Researcher: The target is a DUF3572 domain-containing protein, with this sequence: MPPAESNPANLRGGHSENRTVTALNALVWTLEDPARAKRLLDLTGLTPDALRAGAGDAHVLGALLDFLAAHEPDLIACAEAIGVSPGDLIRVRDALTSGGHEG

The starting design is a minibinder with this sequence: SRRERRILRTLKTIYSAIERLIPYLERQAKAGDHVPFGTIRRLKRARRGYERLIKMYEELIAAQ

In silico complex, binder last:
């Protein structure tokens, strides 16, 4: 049974705005290192224009999170650096790339 | 060289994305959205690093 203090605080990050901010923080972490940023572009195929639009673009944020999910050491390091779990990043990716329907 | 010009273009693209992200994150923070401590500060530091790298590659290319 999880303690109320830590686990409920983690649940507060479930809002769609918090998911976008989490993805943006992961993007910031990736861009902080030129080698990581180059790998992002090389492996995702993001165009320069798409990357420049990235701040509000679910396609760019989704591609970033796919990149991290495919590179476990980066996923773990990013999660630690921005204060979330690797699983949180996976859930954010799933939310941003969801083909989900609402009625 | 062609490779060096490609690297420079990539650096400029990333730099441009950083420049757009900073005001976006500042607006999110101002609107009360959660922005992790130091994120904007770290991004501004990264911007300065990219400025230095861009200058280095511009000088390298100009020396050829």
């Amino acid at each position: 049974m999880p303690p109320a203090e830590s686990n409920p605080a983690n649940l507060r990050g479930g809002h769609s705005e918090n998911r976008t901010v989490t993805a943006l923080n992961a993007l910031v972490w990736t861009l902080e290192d030129p080698a990581r940023a180059k790998r992002l572009l090389d492996l995702t195929g993001l165009t320069p224009d798409a990357l420049r639009a990235g701040a509000g673009d679910a396609h760019v944020l989704g591609a970033l999170l796919d990149f991290l999910a495919a590179h476990e050491p980066d996923l773990i390091a990013c999660a630690e650096a921005i204060g979330v779990s690797p699983g949180d990043l996976i859930r954010v990716r799933d939310a941003l790339t969801s083909g989900g329907h609402e009625g | 060289s062609r490779r060096e010009r490609r690297i420079l273009r990539t650096l400029k693209t990333i730099y441009s994305a950083i420049e757009r992200l900073i005001p976006y994150l500042e607006r999110q923070a101002k609107a009360g959205d959660h922005v992790p401590f130091g994120t904007i500060r770290r991004l501004k530091r990264a911007r300065r690093g990219y400025e230095r790298l861009i200058k280095m590659y511009e000088e390298l290319i100009a020396a050829q």

Modeller: All structures and effects on binding here come from predicting and scoring the interface, not from measurement.

Researcher: What do L21F in the binder's first helix and R42K in its second do?

Modeller: Together they are predicted to be deleterious, so the start remains the incumbent. L21 rests against target L27 and A55, and R42 forms a salt bridge with target E32. The variant has no reliable placement. The ring may crowd its neighbours, or lysine may pair less well.

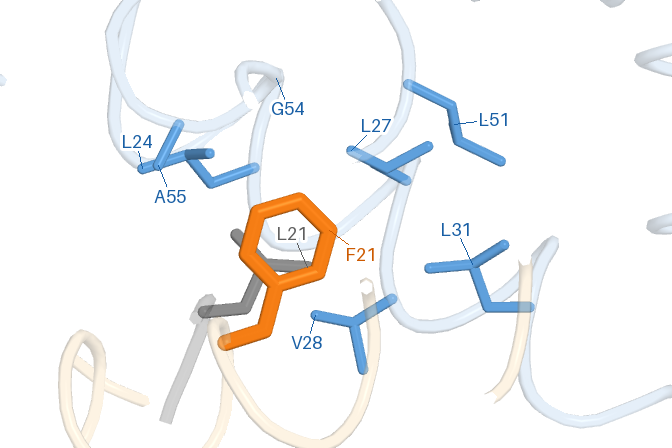
L21F near target L27 and A55, with the old side chain gray, the new one orange and target residues blue. Here and below, any dashes link polar atoms that lie close in one sampled model; only those that persist from model to model count as bonds in the text.

Researcher: What about L21G with Y24E, both in the first helix?

Modeller: That pair is inferior by the score, with no dependable binding mode. Glycine removes the leucine side chain, while glutamate replaces a ring lying against target L24 and A55. Both plausibly leave nonpolar surface uncovered.

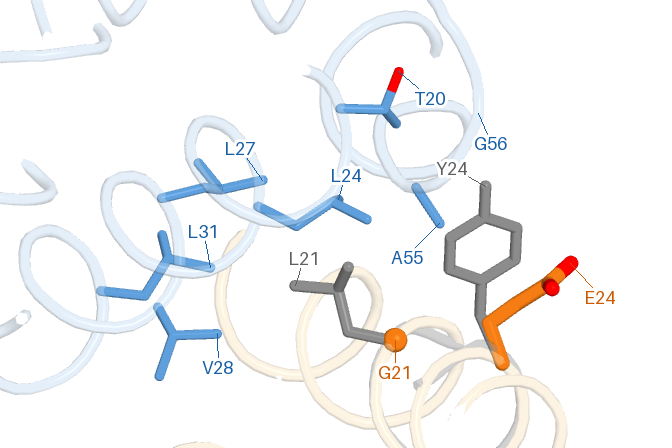
L21G and Y24E overlaid on the incumbent's pose, near target L24, L27 and A55.

Researcher: And I18V alone, in the same helix?

Modeller: It is predicted to be deleterious. I18 touches target L31, and with valine the docking becomes uncertain. This particular interface may have too little margin to spare a methyl group.

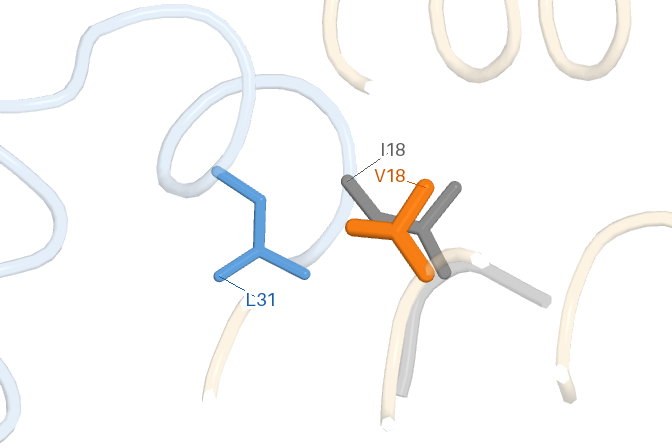
I18V beside target L31.

Researcher: How does the nearby charge reversal R20E fare?

Modeller: It is predicted to be neutral and is not kept. R20 lies against target R52; glutamate preserves that contact and adds a salt bridge. The cost of shedding water may offset the attraction.

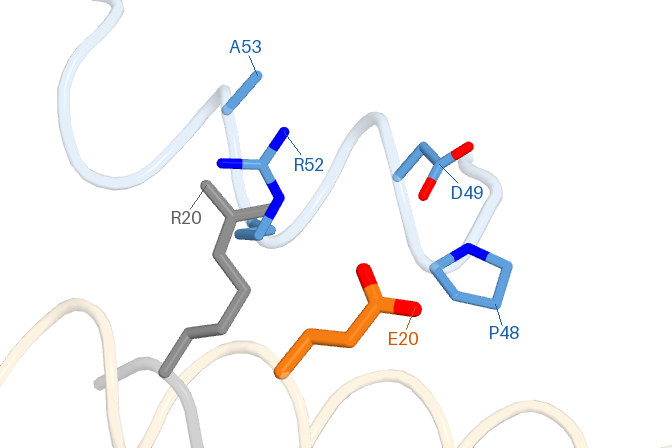
R20E with target P48, D49, R52 and A53.

Researcher: What happens with L43V and A46I in the second helix?

Modeller: The variant is inferior by the score. L43 meets target V28 and A46 sits against target E32, but their replacements cannot be placed reliably. Valine might leave a gap, or isoleucine might need too much room.

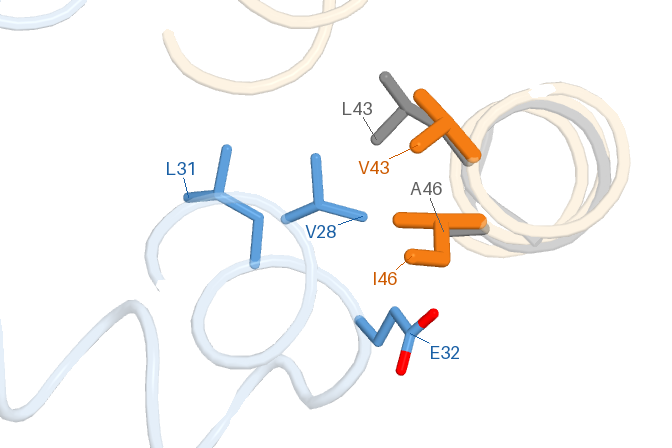
L43V and A46I overlaid on the incumbent's pose, near target V28, L31 and E32.

Researcher: Further along that helix, what does Y50F do?

Modeller: The mutation is predicted to be deleterious. Y50 contacts target L31 and P34 and hydrogen-bonds to the backbone of that leucine. Phenylalanine lacks only the hydroxyl, yet gives no convincing complex, suggesting that this bond helps position the binder.

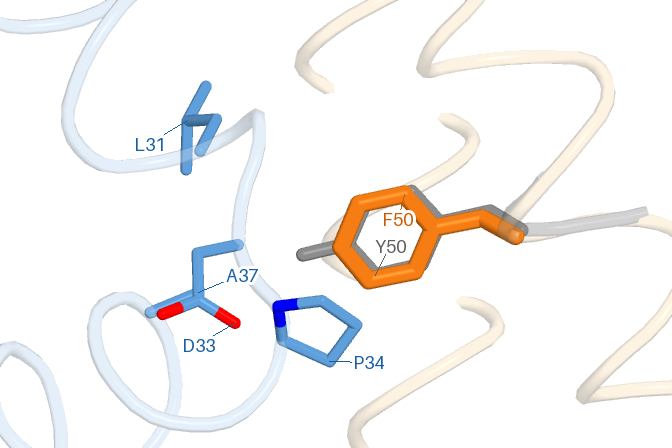
Y50F overlaid on the incumbent's pose, near target L31 and P34.

Researcher: And Y50L with P36Y, in the binder's loop?

Modeller: They are inferior by the score, and the binding mode is unresolved. P36 normally touches target V21 and N25. Tyrosine could alter the loop's shape, and leucine cannot supply Y50's hydrogen bond, so either may contribute.

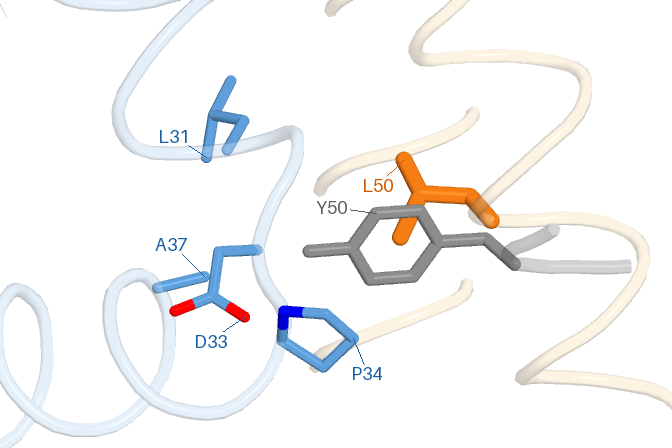
Y50L near target L31, P34 and A37.

Researcher: What about D33R, also in the loop?

Modeller: The predicted effect is neutral, so the incumbent stays. D33 has no consistent partner, whereas arginine forms a salt bridge with target E17. A peripheral charge pair may be worth little in water.

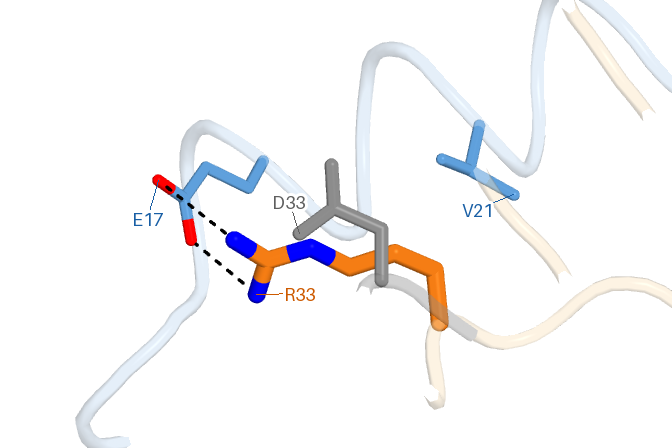
D33R with target E17 and V21.

Researcher: How does A17M in the first helix compare?

Modeller: It is far superior by the score and becomes the incumbent. Alanine reaches only target L51, while methionine also reaches target L41 and P48. Its long, flexible side chain probably fills a hydrophobic space that alanine leaves open. Elsewhere, binder R20 gains contact with target P48, binder Y24 meets target G54, and binder T39 trades its hydrogen bond to target N25 for packing.

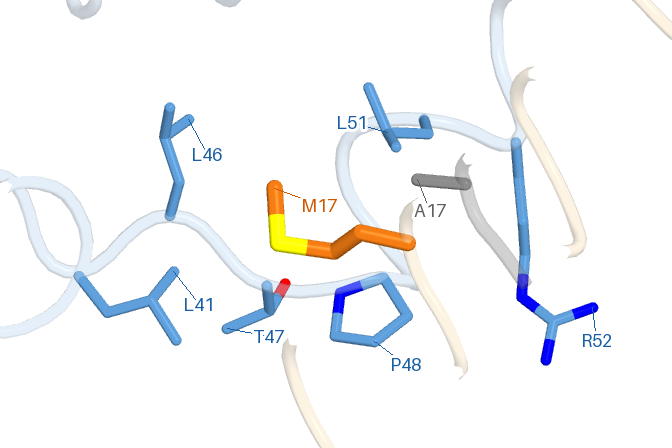
A17M among target L41, P48 and L51.

Researcher: On that design, what does I14V do, a helical turn away?

Modeller: It is predicted to be neutral and is not carried forward. Valine retains isoleucine's contacts with target A37 and L41 and adds target L31. Either branched nonpolar residue seems to fit.

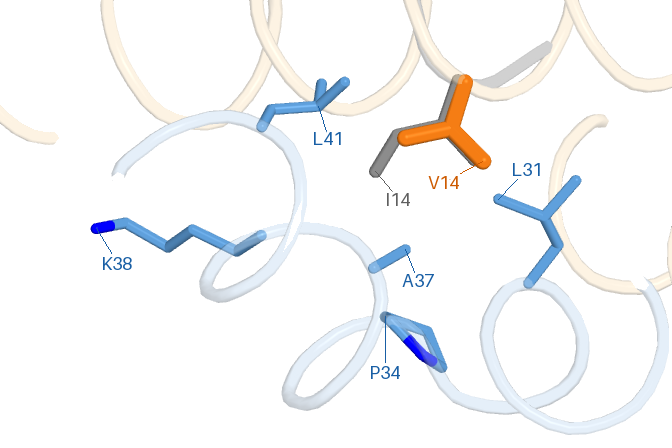
I14V near target L31, A37 and L41.

Researcher: What about Y24H with R42H?

Modeller: This pair is predicted to be strongly deleterious. In the incumbent, Y24 lies against target L24, G54 and A55 and hydrogen-bonds to target G56's backbone. R42 touches target V28, hydrogen-bonds to target N25 and pairs with target E32. The variant has no trustworthy placement; histidine, shorter and mostly uncharged, may fall short in either role.

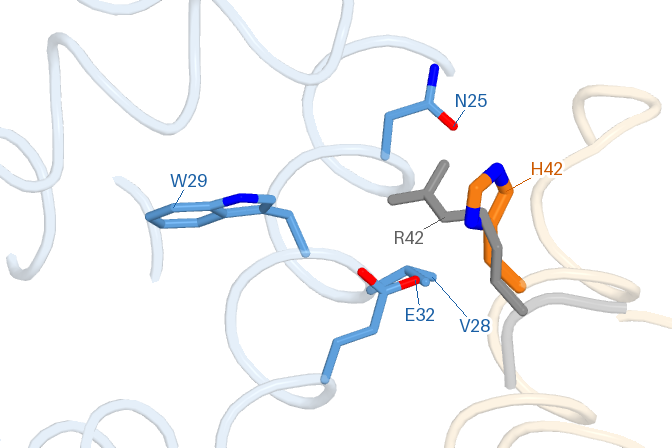
R42H near target N25, V28 and E32.

Researcher: And I14M with M17I?

Modeller: They are far inferior by the score. Both original residues touch target L41, and exchanging them leaves the docking uncertain. Composition is unchanged, so side-chain shape at each position apparently matters beyond hydrophobicity.

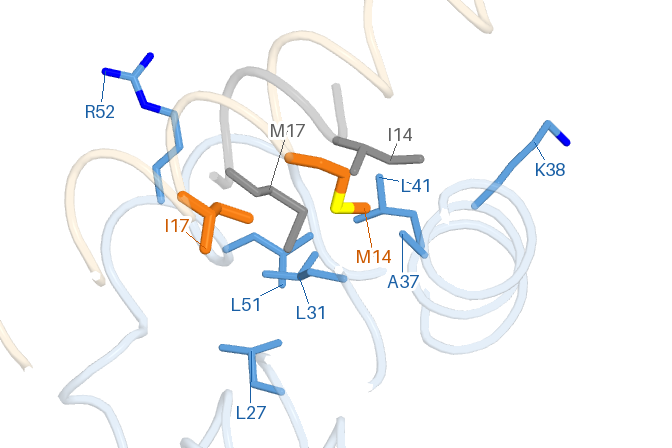
I14M and M17I near target A37, L41 and L51.

Researcher: What if I14M comes with Y50K?

Modeller: That is predicted to be strongly deleterious, with no credible complex. Methionine may fit differently against target A37 and L41, while lysine replaces both the ring on target P34 and the hydroxyl bonded to target L31. The trial cannot separate these effects.

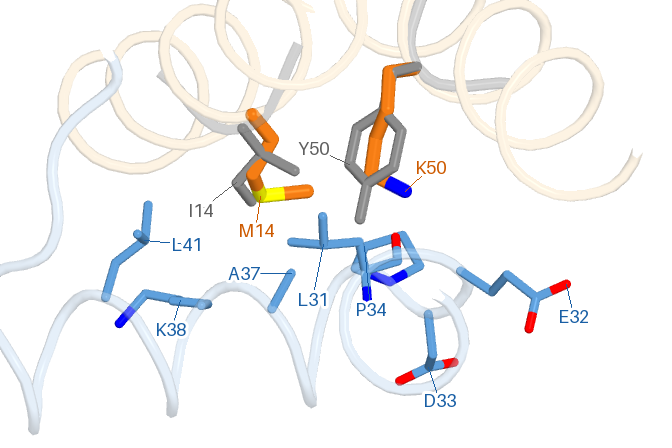
I14M and Y50K overlaid on the incumbent's pose, near target L31, P34, A37 and L41.

Researcher: How about M17I with the loop mutation H34F?

Modeller: By the score, this variant is far inferior. Isoleucine keeps target L51 but loses target L41 and P48. H34 only grazes target E17 and V21, and phenylalanine settles against the latter. Target N25 also switches its hydrogen bond from binder R42 to T39. Losing methionine's reach is a likely cause, though it is not isolated here.

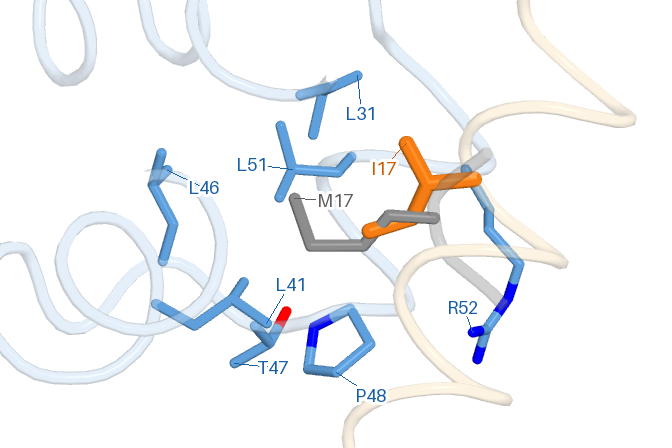
M17I near target L41, P48 and L51.

Researcher: What does T13V do in the first helix?

Modeller: It is predicted to be neutral, and threonine stays. These similarly shaped residues both contact target L41 and P48, so the hydroxyl appears dispensable.

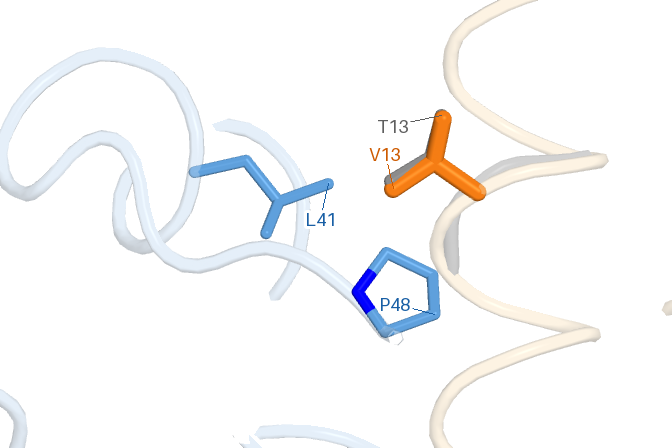
T13V beside target L41 and P48.

Researcher: And S16E with R20I, along the same helix?

Modeller: The pair is predicted to be beneficial, and both mutations join the incumbent. Glutamate keeps serine's contact with target P48 and adds a salt bridge to target R52. Isoleucine preserves arginine's packing against target P48, L51 and R52, giving up a hydrogen bond to the proline's backbone but removing a positive charge beside target R52. Better charge matching may explain the gain, although neither mutation can be credited alone.

Elsewhere, binder L21 gains target L51 and binder T39 regains its hydrogen bond to target N25, while binder P36 loses its contacts and binder Y24 leaves target G54.

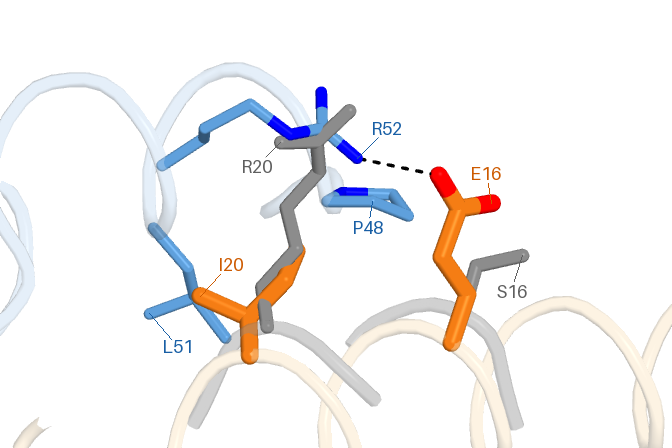
S16E and R20I with target P48, L51 and R52.

Researcher: What about V35P in the loop with T39M in the second helix?

Modeller: They are level with the incumbent by the score, and neither is kept. Proline loses valine's contact with target V21. Methionine gives up threonine's hydrogen bond to target N25, still touches target N25 and V28, and adds target L24. Gains and losses may cancel.

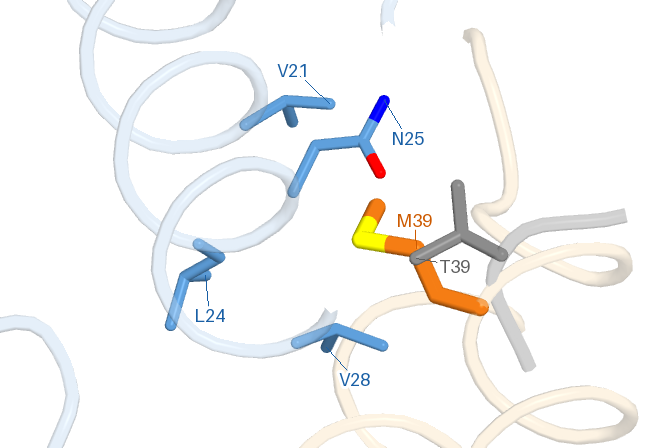
T39M near target L24, N25 and V28.

Researcher: How does I18V fare on this incumbent?

Modeller: Here it is predicted to be neutral, and isoleucine stays. Valine still touches target L31, although binder L21 loses target L51. The same mutation is predicted to harm the start, so improved contacts elsewhere may now cushion it.

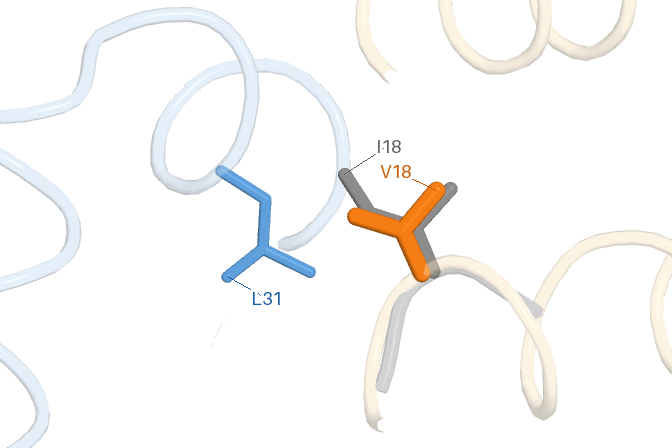
I18V next to target L31.

Researcher: Which design ranks best overall?

Modeller: The one carrying S16E, A17M and R20I, far superior to the start by the score: SRRERRILRTLKTIYEMIEILIPYLERQAKAGDHVPFGTIRRLKRARRGYERLIKMYEELIAAQ

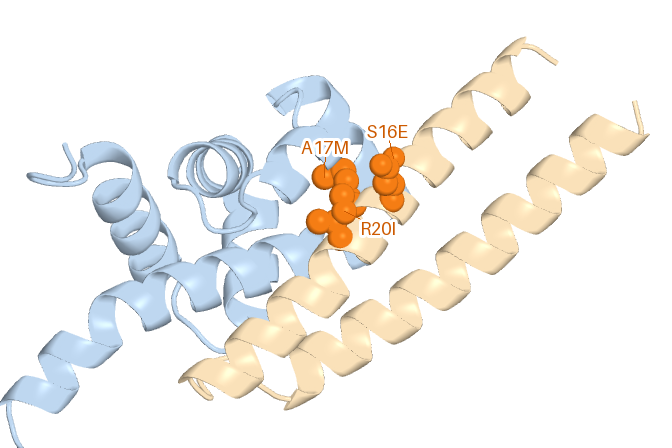
The final complex, with the target pale blue, the binder pale orange and the side chains changed by S16E, A17M and R20I as orange spheres.

Researcher: What does this target want from a binder?

Modeller: The predictions favor a nonpolar first-helix face, above all a long, flexible methionine at binder position 17 reaching target L41, P48 and L51. Around it they favor isoleucine or valine at 14, isoleucine at 18, leucine at 21 and tyrosine at 24. Beside target R52, they prefer glutamate at 16 together with isoleucine at 20.

On the second helix, they favor Y50, whose hydroxyl bonds to target L31's backbone. Paired mutations also support keeping binder R42 and a small residue at 46 against target E32, and binder L43 against target V28.

They argue against alanine at 17 and against losing the hydroxyl at 50. Less certainly, they disfavor isoleucine at 17, methionine at 14 and the tested replacements at 21 and 24. An added salt bridge alone brings no predicted gain at binder position 20 or 33.